User: The target is a DNA-binding ArsR family transcriptional regulator from Actinomycetes.

Target sequence: MGHGVEGRTAPAASLDPVSAVKVAETLQALASPNRLLILTRLRQSPCTVTDLSAAVGMEQPAVSNQLRLLRTLGLVAGDRSGRNIVYRLYDGHVAQLLDEAVYHIEHLRLGARDVG

Starting nanobody, numbered sequentially: QVQLQESGGGLVQAGGSLRLSCAASGFTVSTTLMGWYRQAPGKEREFVAWITFSGSTDYADSVKGRFTISRDNAKNTVYLQMNSLKPEDTAVYYCARLELGPRGIQYYWGQGTQVTVSS

Modelled complex:
């Protein structure tokens, strides 16, 4: 539903034990450089397995296997377009999650340069 | 030692049903991604279905609506219910434990069970 905004009612999806398992499973899927590269490429624009394979430097069967996992876990969606499937991030929440992870790492890197 | 033992394969007429079982030992099936794959002679092993440790499932398009993966945690066993079987479903069916790693998915395979759908 909606994301937390100061003063707003929290969404029904509070973190109970069942939800914690699902969130942990989702985060475990993100704990892969290759899956992160796939997701960040899809963050730019929807594309096919062929486009992803070229962009991330992985063989198509390996990319397809990763996409199946990401789709099972609700991180990507695929739409049939002719003989191909065009993949995209599932929604804006996934995009936001990826953005925050990347921004955080960039902040750490820039902070280390400033100190050093 | 991780072990996976498939059973329930056999010869069945087209349109029939079979239920495959995968008994696991050395780990708990509810703590990992479990799946079924199949390999016809002369072909590569292909994905059929999987169930995640949270219970989410996915299927190959060719079996969607006909096959159902399920899990019985008390028996530490994963099942594949196969309905409306077709000759093209003929293959050796493998149970797999799938571990998510930084570089991808690592597979631990069972020995396989033959499913033959009569012509």
């Amino acid at each position: 539903m909606g994301h937390g905004v100061e003063g707003r009612t929290a969404p029904a999806a509070s973190l109970d034990p069942v939800s914690a398992v699902k969130v942990a499973e989702t985060l475990q899927a993100l704990a892969s450089p290759n899956r992160l590269l796939i997701l960040t490429r899809l963050r730019q624009s929807p594309c096919t397995v062929t486009d992803l394979s070229a962009a991330v430097g992985m063989e198509q069967p390996a990319v397809s296997n990763q996409l199946r996992l990401l789709r099972t876990l609700g991180l990507v969606a695929g739409d049939r377009s002719g003989r191909n499937i065009v993949y995209r991030l599932y929604d804006g929440h996934v995009a936001q999650l990826l953005d925050e992870a990347v921004y955080h790492i960039e902040h750490l890197r820039l902070g280390a340069r400033d100190v050093g | 030692q991780v072990q996976l033992q498939e059973s329930g394969g056999g010869l069945v007429q087209a349109g029939g049903s079979l239920r495959l079982s995968c008994a696991a030992s050395g780990f708990t099936v509810s703590t990992t991604l479990m799946g079924w794959y199949r390999q016809a002679p002369g072909k590569e092993r292909e994905f059929v279905a999987w169930i995640t440790f949270s219970g989410s499932t996915d299927y190959a398009d060719s079996v969607k609506g006909r096959f159902t993966i399920s899990r019985d945690n008390a028996k530490n066993t994963v099942y594949l219910q196969m309905n409306s079987l077709k000759p093209e479903d003929t293959a050796v069916y493998y149970c797999a434990r799938l571990e998510l790693g930084p570089r991808g998915i690592q597979y631990y395979w069972g020995q396989g069970t033959q499913v033959t759908v009569s012509s």

Reply: Every structure and binding effect discussed here is computed, not measured.

User: Is the variant with F53R, S54K, S56D and L100E predicted to strengthen or weaken binding?

Reply: It is predicted to weaken it greatly, so the starting design remains the template. Originally, binder Phe53 and Ser54 hydrogen-bond to target Glu25, and binder Leu100 rests against target Gln28 and Leu69. The variant cannot be placed reliably. Its Lys54 may repel target Lys22, but no replacement can be blamed individually.

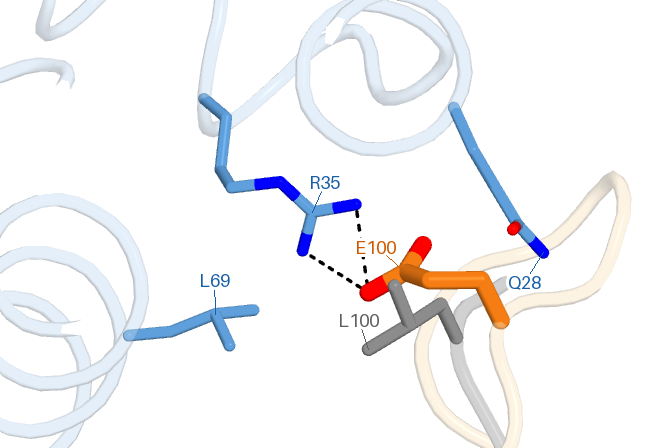
L100E beside target Gln28, Arg35 and Leu69, with the old side chain gray, the new one orange and target residues blue. Dashes in these pictures mark polar contacts in a single prediction; a bond that most other predictions lack is treated as absent in the text.

User: I'm deciding whether to order F53I. Does it bind better or worse than the template?

Reply: Better, by prediction, and it becomes the template. Binder Ile53 keeps the backbone hydrogen bond and packing with target Glu25 but loses the contact with target Val21. An aromatic ring seems unnecessary here, though the contacts don't explain the gain.

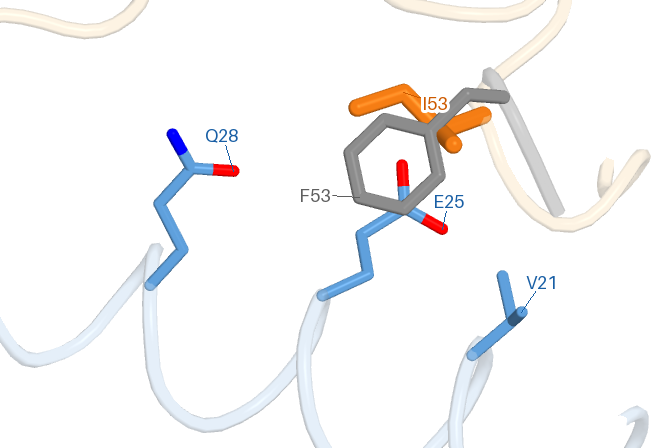
F53I with target Val21, Glu25 and Gln28.

User: Would S54T, D58Y, G101L and I105V be expected to raise or lower binding?

Reply: Lower it sharply, most likely, and no dependable bound arrangement emerges. Binder Asp58 forms a salt bridge with target Arg71, which tyrosine cannot reproduce. Leucine might also crowd the space where binder Gly101 approaches target Ser32 and Arg35.

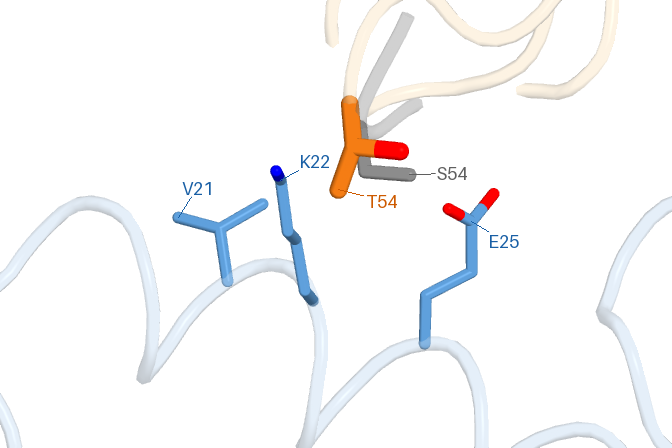
S54T, overlaid on the template's pose, with target Val21, Lys22 and Glu25.

User: Would L33D, S56R, L100K and Y107T be a step backward?

Reply: Yes, predicted binding worsens greatly, and the binder's placement becomes uncertain. The replacements remove binder Tyr107, which hydrogen-bonds to target Asn65, and binder Leu100, which lies against target Gln28 and Leu69. A lysine there could be repelled by target Arg35.

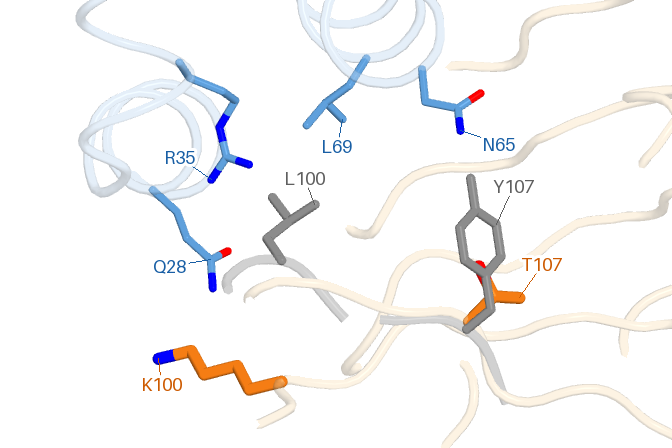
L100K and Y107T, overlaid on the template's pose, with target Gln28, Arg35, Asn65 and Leu69.

User: Does W50S strengthen the binder's hold?

Reply: No, modelled binding gets far weaker, with no trustworthy pose. Binder Trp50 spreads across target Arg68, Leu69 and Thr72 and hydrogen-bonds to that threonine. Serine is presumably too small to cover this helical surface, suggesting that the tryptophan is an anchor.

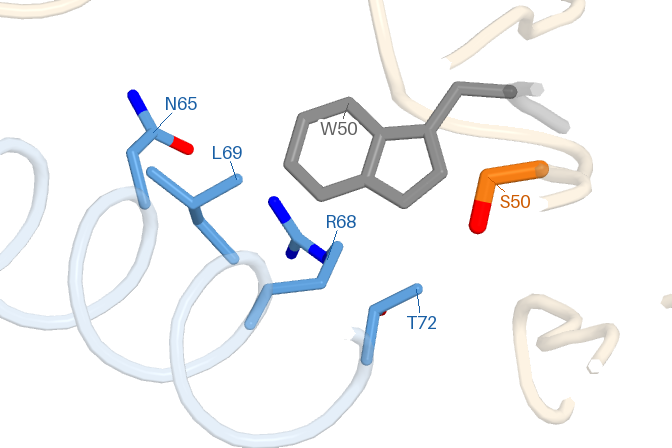
W50S with target Asn65, Arg68, Leu69 and Thr72.

User: Which direction does binding move with L100D?

Reply: Predicted binding stays about flat, so the template keeps Leu100. Aspartate trades packing against target Gln28 and Leu69 for a salt bridge with target Arg35. The new attraction may roughly offset the lost packing.

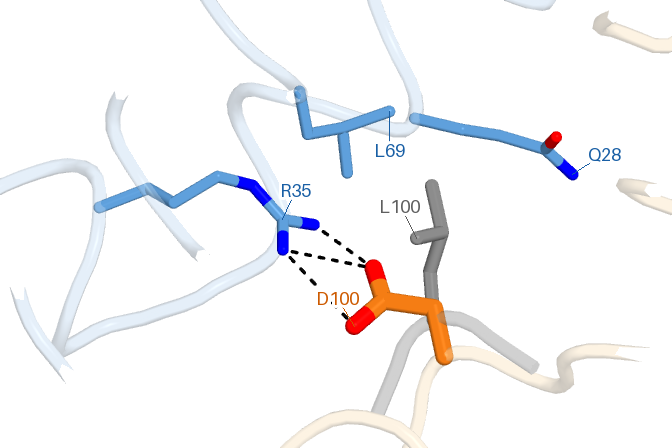
L100D with target Gln28, Arg35 and Leu69.

User: Are T52R, S54N, L100Y and G104Y predicted to strengthen or weaken binding?

Reply: They are predicted to weaken it severely. The template's small Thr52 and Ser54 hydrogen-bond to target Glu25, while its Gly104 skims target Arg35 and Gln66. Every replacement adds bulk, so crowding is plausible, but there is no reliable structure to confirm it.

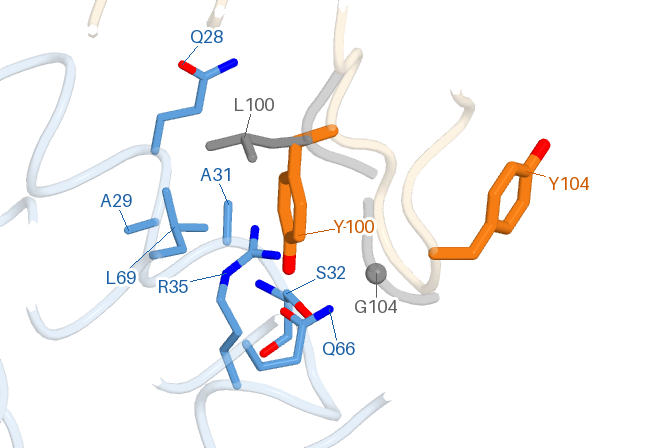
L100Y and G104Y, overlaid on the template's pose, with target Gln28, Arg35, Gln66 and Leu69.

User: If I order L100N with P102Y, should I expect better or worse binding?

Reply: Neither; expect about the same, and the template stands. Binder Asn100 still contacts target Leu69 and hydrogen-bonds to target Gln28 and Arg35. Binder Tyr102 keeps the backbone bond to target Ser32 and adds packing against target Pro33. The cost of burying polar groups may cancel these gains.

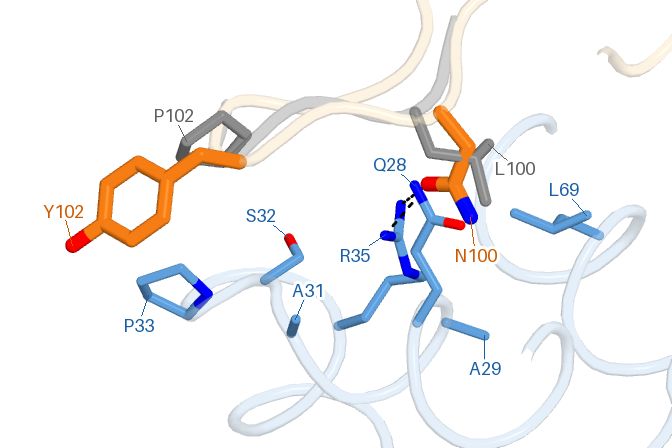
L100N and P102Y with target Gln28, Ser32, Pro33, Arg35 and Leu69.

User: Would L100M with G104D be expected to raise or lower binding?

Reply: Raise it, most likely, and both enter the template. Binder Met100 retains leucine's contacts and also reaches target Ala29, while binder Gly101 gains a backbone hydrogen bond to target Arg35. Binder Asp104 only grazes target Asn34 and Gln66. Methionine's flexible reach is a plausible cause, but its effect isn't isolated.

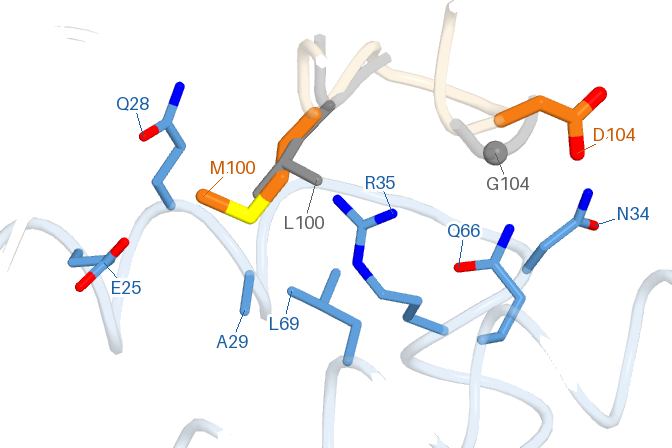
L100M and G104D with target Gln28, Ala29, Asn34, Arg35, Gln66 and Leu69.

User: Would Y107L be a step backward?

Reply: Yes, computed binding worsens. In this template Tyr107 only brushes target Asn65, and leucine makes no lasting contact, although binder Ile105 now meets that asparagine. Such small changes explain little; the tyrosine may help support the binder's CDR3 loop.

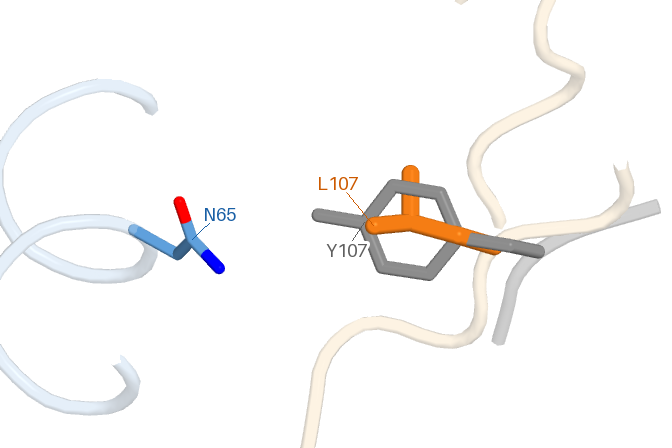
Y107L with target Asn65.

User: Do S56A, P102Y and I105L strengthen the binder's hold?

Reply: Yes, predicted binding strengthens, making this the template. Binder Tyr102 adds contact with target Pro33, a natural partner for an aromatic ring. Binder Leu105 sits against target Asn65, whereas isoleucine met target Leu69, and binder Ala56 stays peripheral. Binder Arg103 gains a backbone bond to target Gln66 as binder Gly101 loses its bond to target Arg35. Credit belongs to the combination.

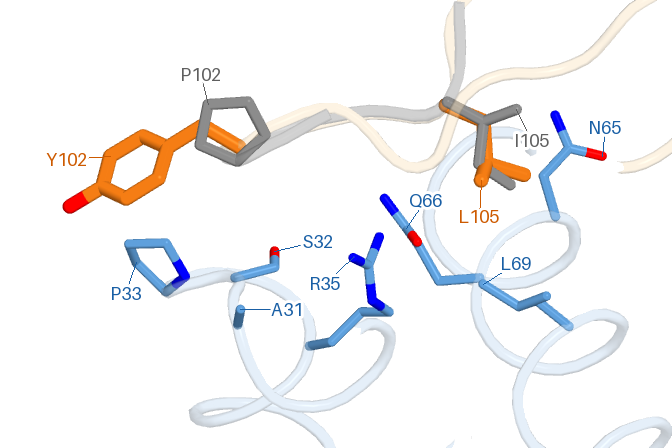
I105L and P102Y with target Ser32, Pro33, Asn65, Gln66 and Leu69.

User: Which direction does binding move with L33I, T57I, L98I and R103S?

Reply: Upward in the prediction, and all four join the template. Binder Ser103 loses arginine's backbone bond to target Ser32 but adds a hydrogen bond to target Asn34. Binder Met100 and Gly101 gain backbone bonds to target Arg35. The new isoleucines make little or no contact, so a better-seated CDR3 may be responsible, though any of the replacements could contribute.

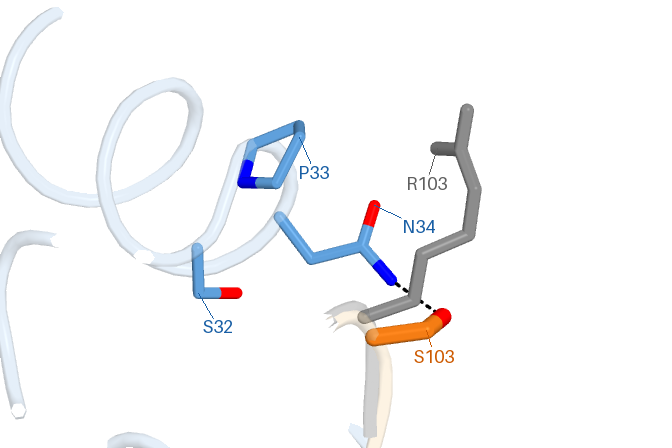
R103S with target Ser32, Pro33 and Asn34.

User: Are T52R, S103Y, D104N and L105H predicted to strengthen or weaken binding?

Reply: They are predicted to weaken it drastically, leaving the pose unresolved. Larger residues may disrupt the hydrogen bonds from binder Thr52 to target Glu25 and from binder Ser103 to target Asn34. Both variants containing T52R fare badly, but neither tests it alone.

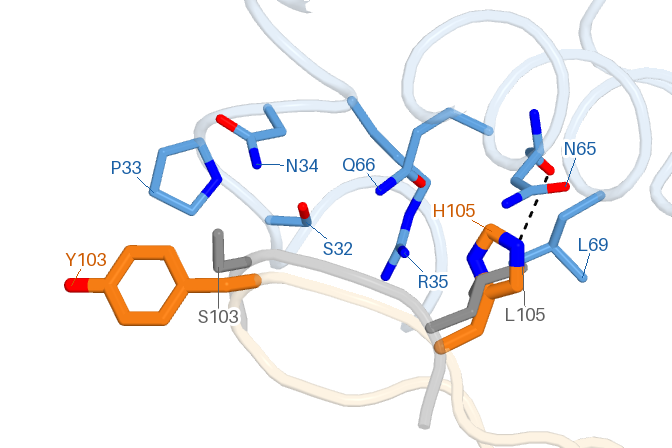
L105H and S103Y with target Asn34, Asn65 and Gln66.

User: I'm considering ordering S103D. Does it bind better or worse?

Reply: Neither; predicted binding is about the same, so the template keeps Ser103. Aspartate loses serine's side-chain bond to target Asn34 but preserves the backbone bonds to target Asn34 and Gln66, which may matter more.

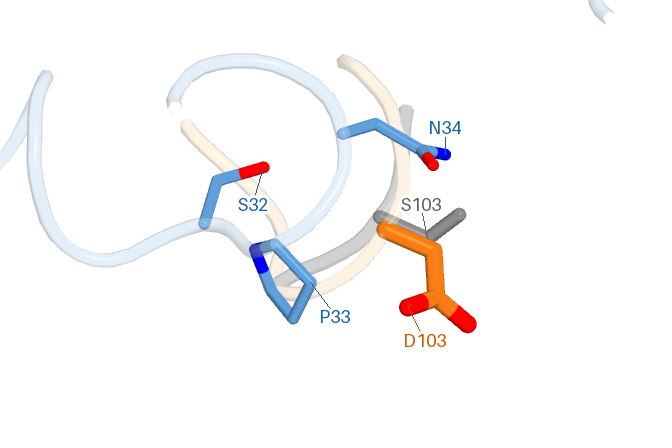
S103D with target Ser32, Pro33 and Asn34.

User: Would W50L, I57P, Y102F and Y107H be expected to raise or lower binding?

Reply: Lower it, most likely. Binder Leu50 still meets target Arg68 but loses tryptophan's contacts with target Leu69 and Thr72. Binder Phe102 preserves tyrosine's contacts, binder Pro57 stays marginal, and binder His107 has no stable partner. Losing the tryptophan is a likely cause, given W50S.

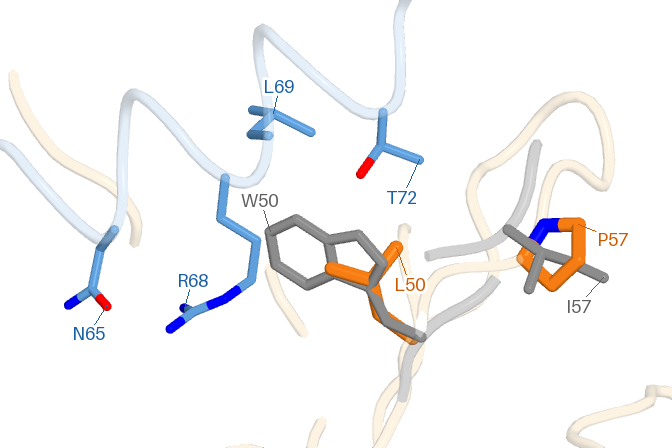
W50L and I57P with target Asn65, Arg68, Leu69 and Thr72.

User: Would T52I, A56P and M100L be a step backward?

Reply: Yes, modelled binding drops. Binder Ile52 adds packing but lacks the hydroxyl that bonds to target Glu25. Binder Leu100 no longer reaches that glutamate, and the backbone bonds from binder positions 100 and 101 to target Arg35 disappear. Binder Pro56 remains at the fringe. The added packing apparently fails to repay these losses.

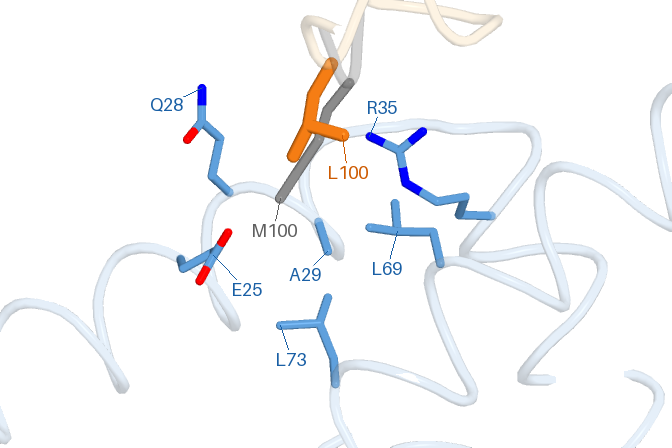
M100L with target Glu25, Gln28, Ala29, Arg35 and Leu69.

User: Which design comes out best overall?

Reply: The template carrying L33I, F53I, S56A, T57I, L98I, M100 from L100M, P102Y, R103S, G104D and I105L. It is predicted to bind far better than the start, with a confidently modelled interface.

Final sequence: QVQLQESGGGLVQAGGSLRLSCAASGFTVSTTIMGWYRQAPGKEREFVAWITISGAIDYADSVKGRFTISRDNAKNTVYLQMNSLKPEDTAVYYCARIEMGYSDLQYYWGQGTQVTVSS

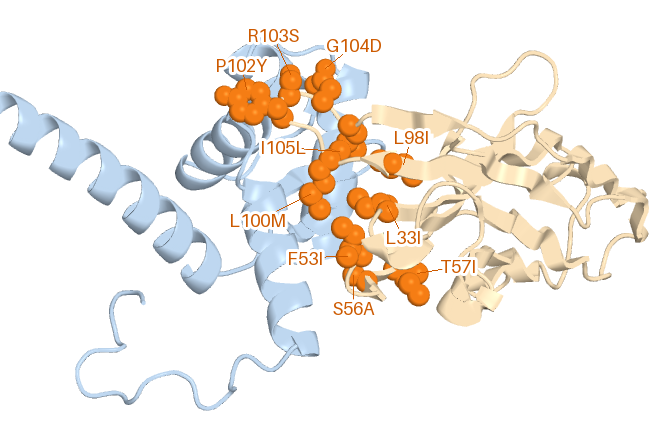
The final complex, with the target pale blue, the binder pale orange and side chains that differ from the start as orange spheres.

User: What does this target want from a binder?

Reply: The predictions favor tryptophan at binder position 50, covering target Arg68, Leu69 and Thr72, and small hydroxyl side chains at 52 and 54 to bond with target Glu25. Between them, isoleucine is preferred to phenylalanine. Binder Asp58 and Asp61 pair with target Arg71 and Arg80, and binder Phe47 leans on target Arg68, although none is tested alone.

In CDR3, the favored combination has flexible Met100, small Gly101, an aromatic residue at 102 against target Pro33, and Leu105 against target Asn65, with Tyr107 retained. The loop makes backbone hydrogen bonds with target Ser32, Asn34, Arg35 and Gln66, and either serine or aspartate serves at binder position 103.

The predictions argue against shrinking binder Trp50 or replacing binder Tyr107 with leucine. Less certainly, because those replacements come in groups, they discourage losing the hydroxyl at binder position 52, removing the charge at 58, or adding bulk at 52, 54 and 101.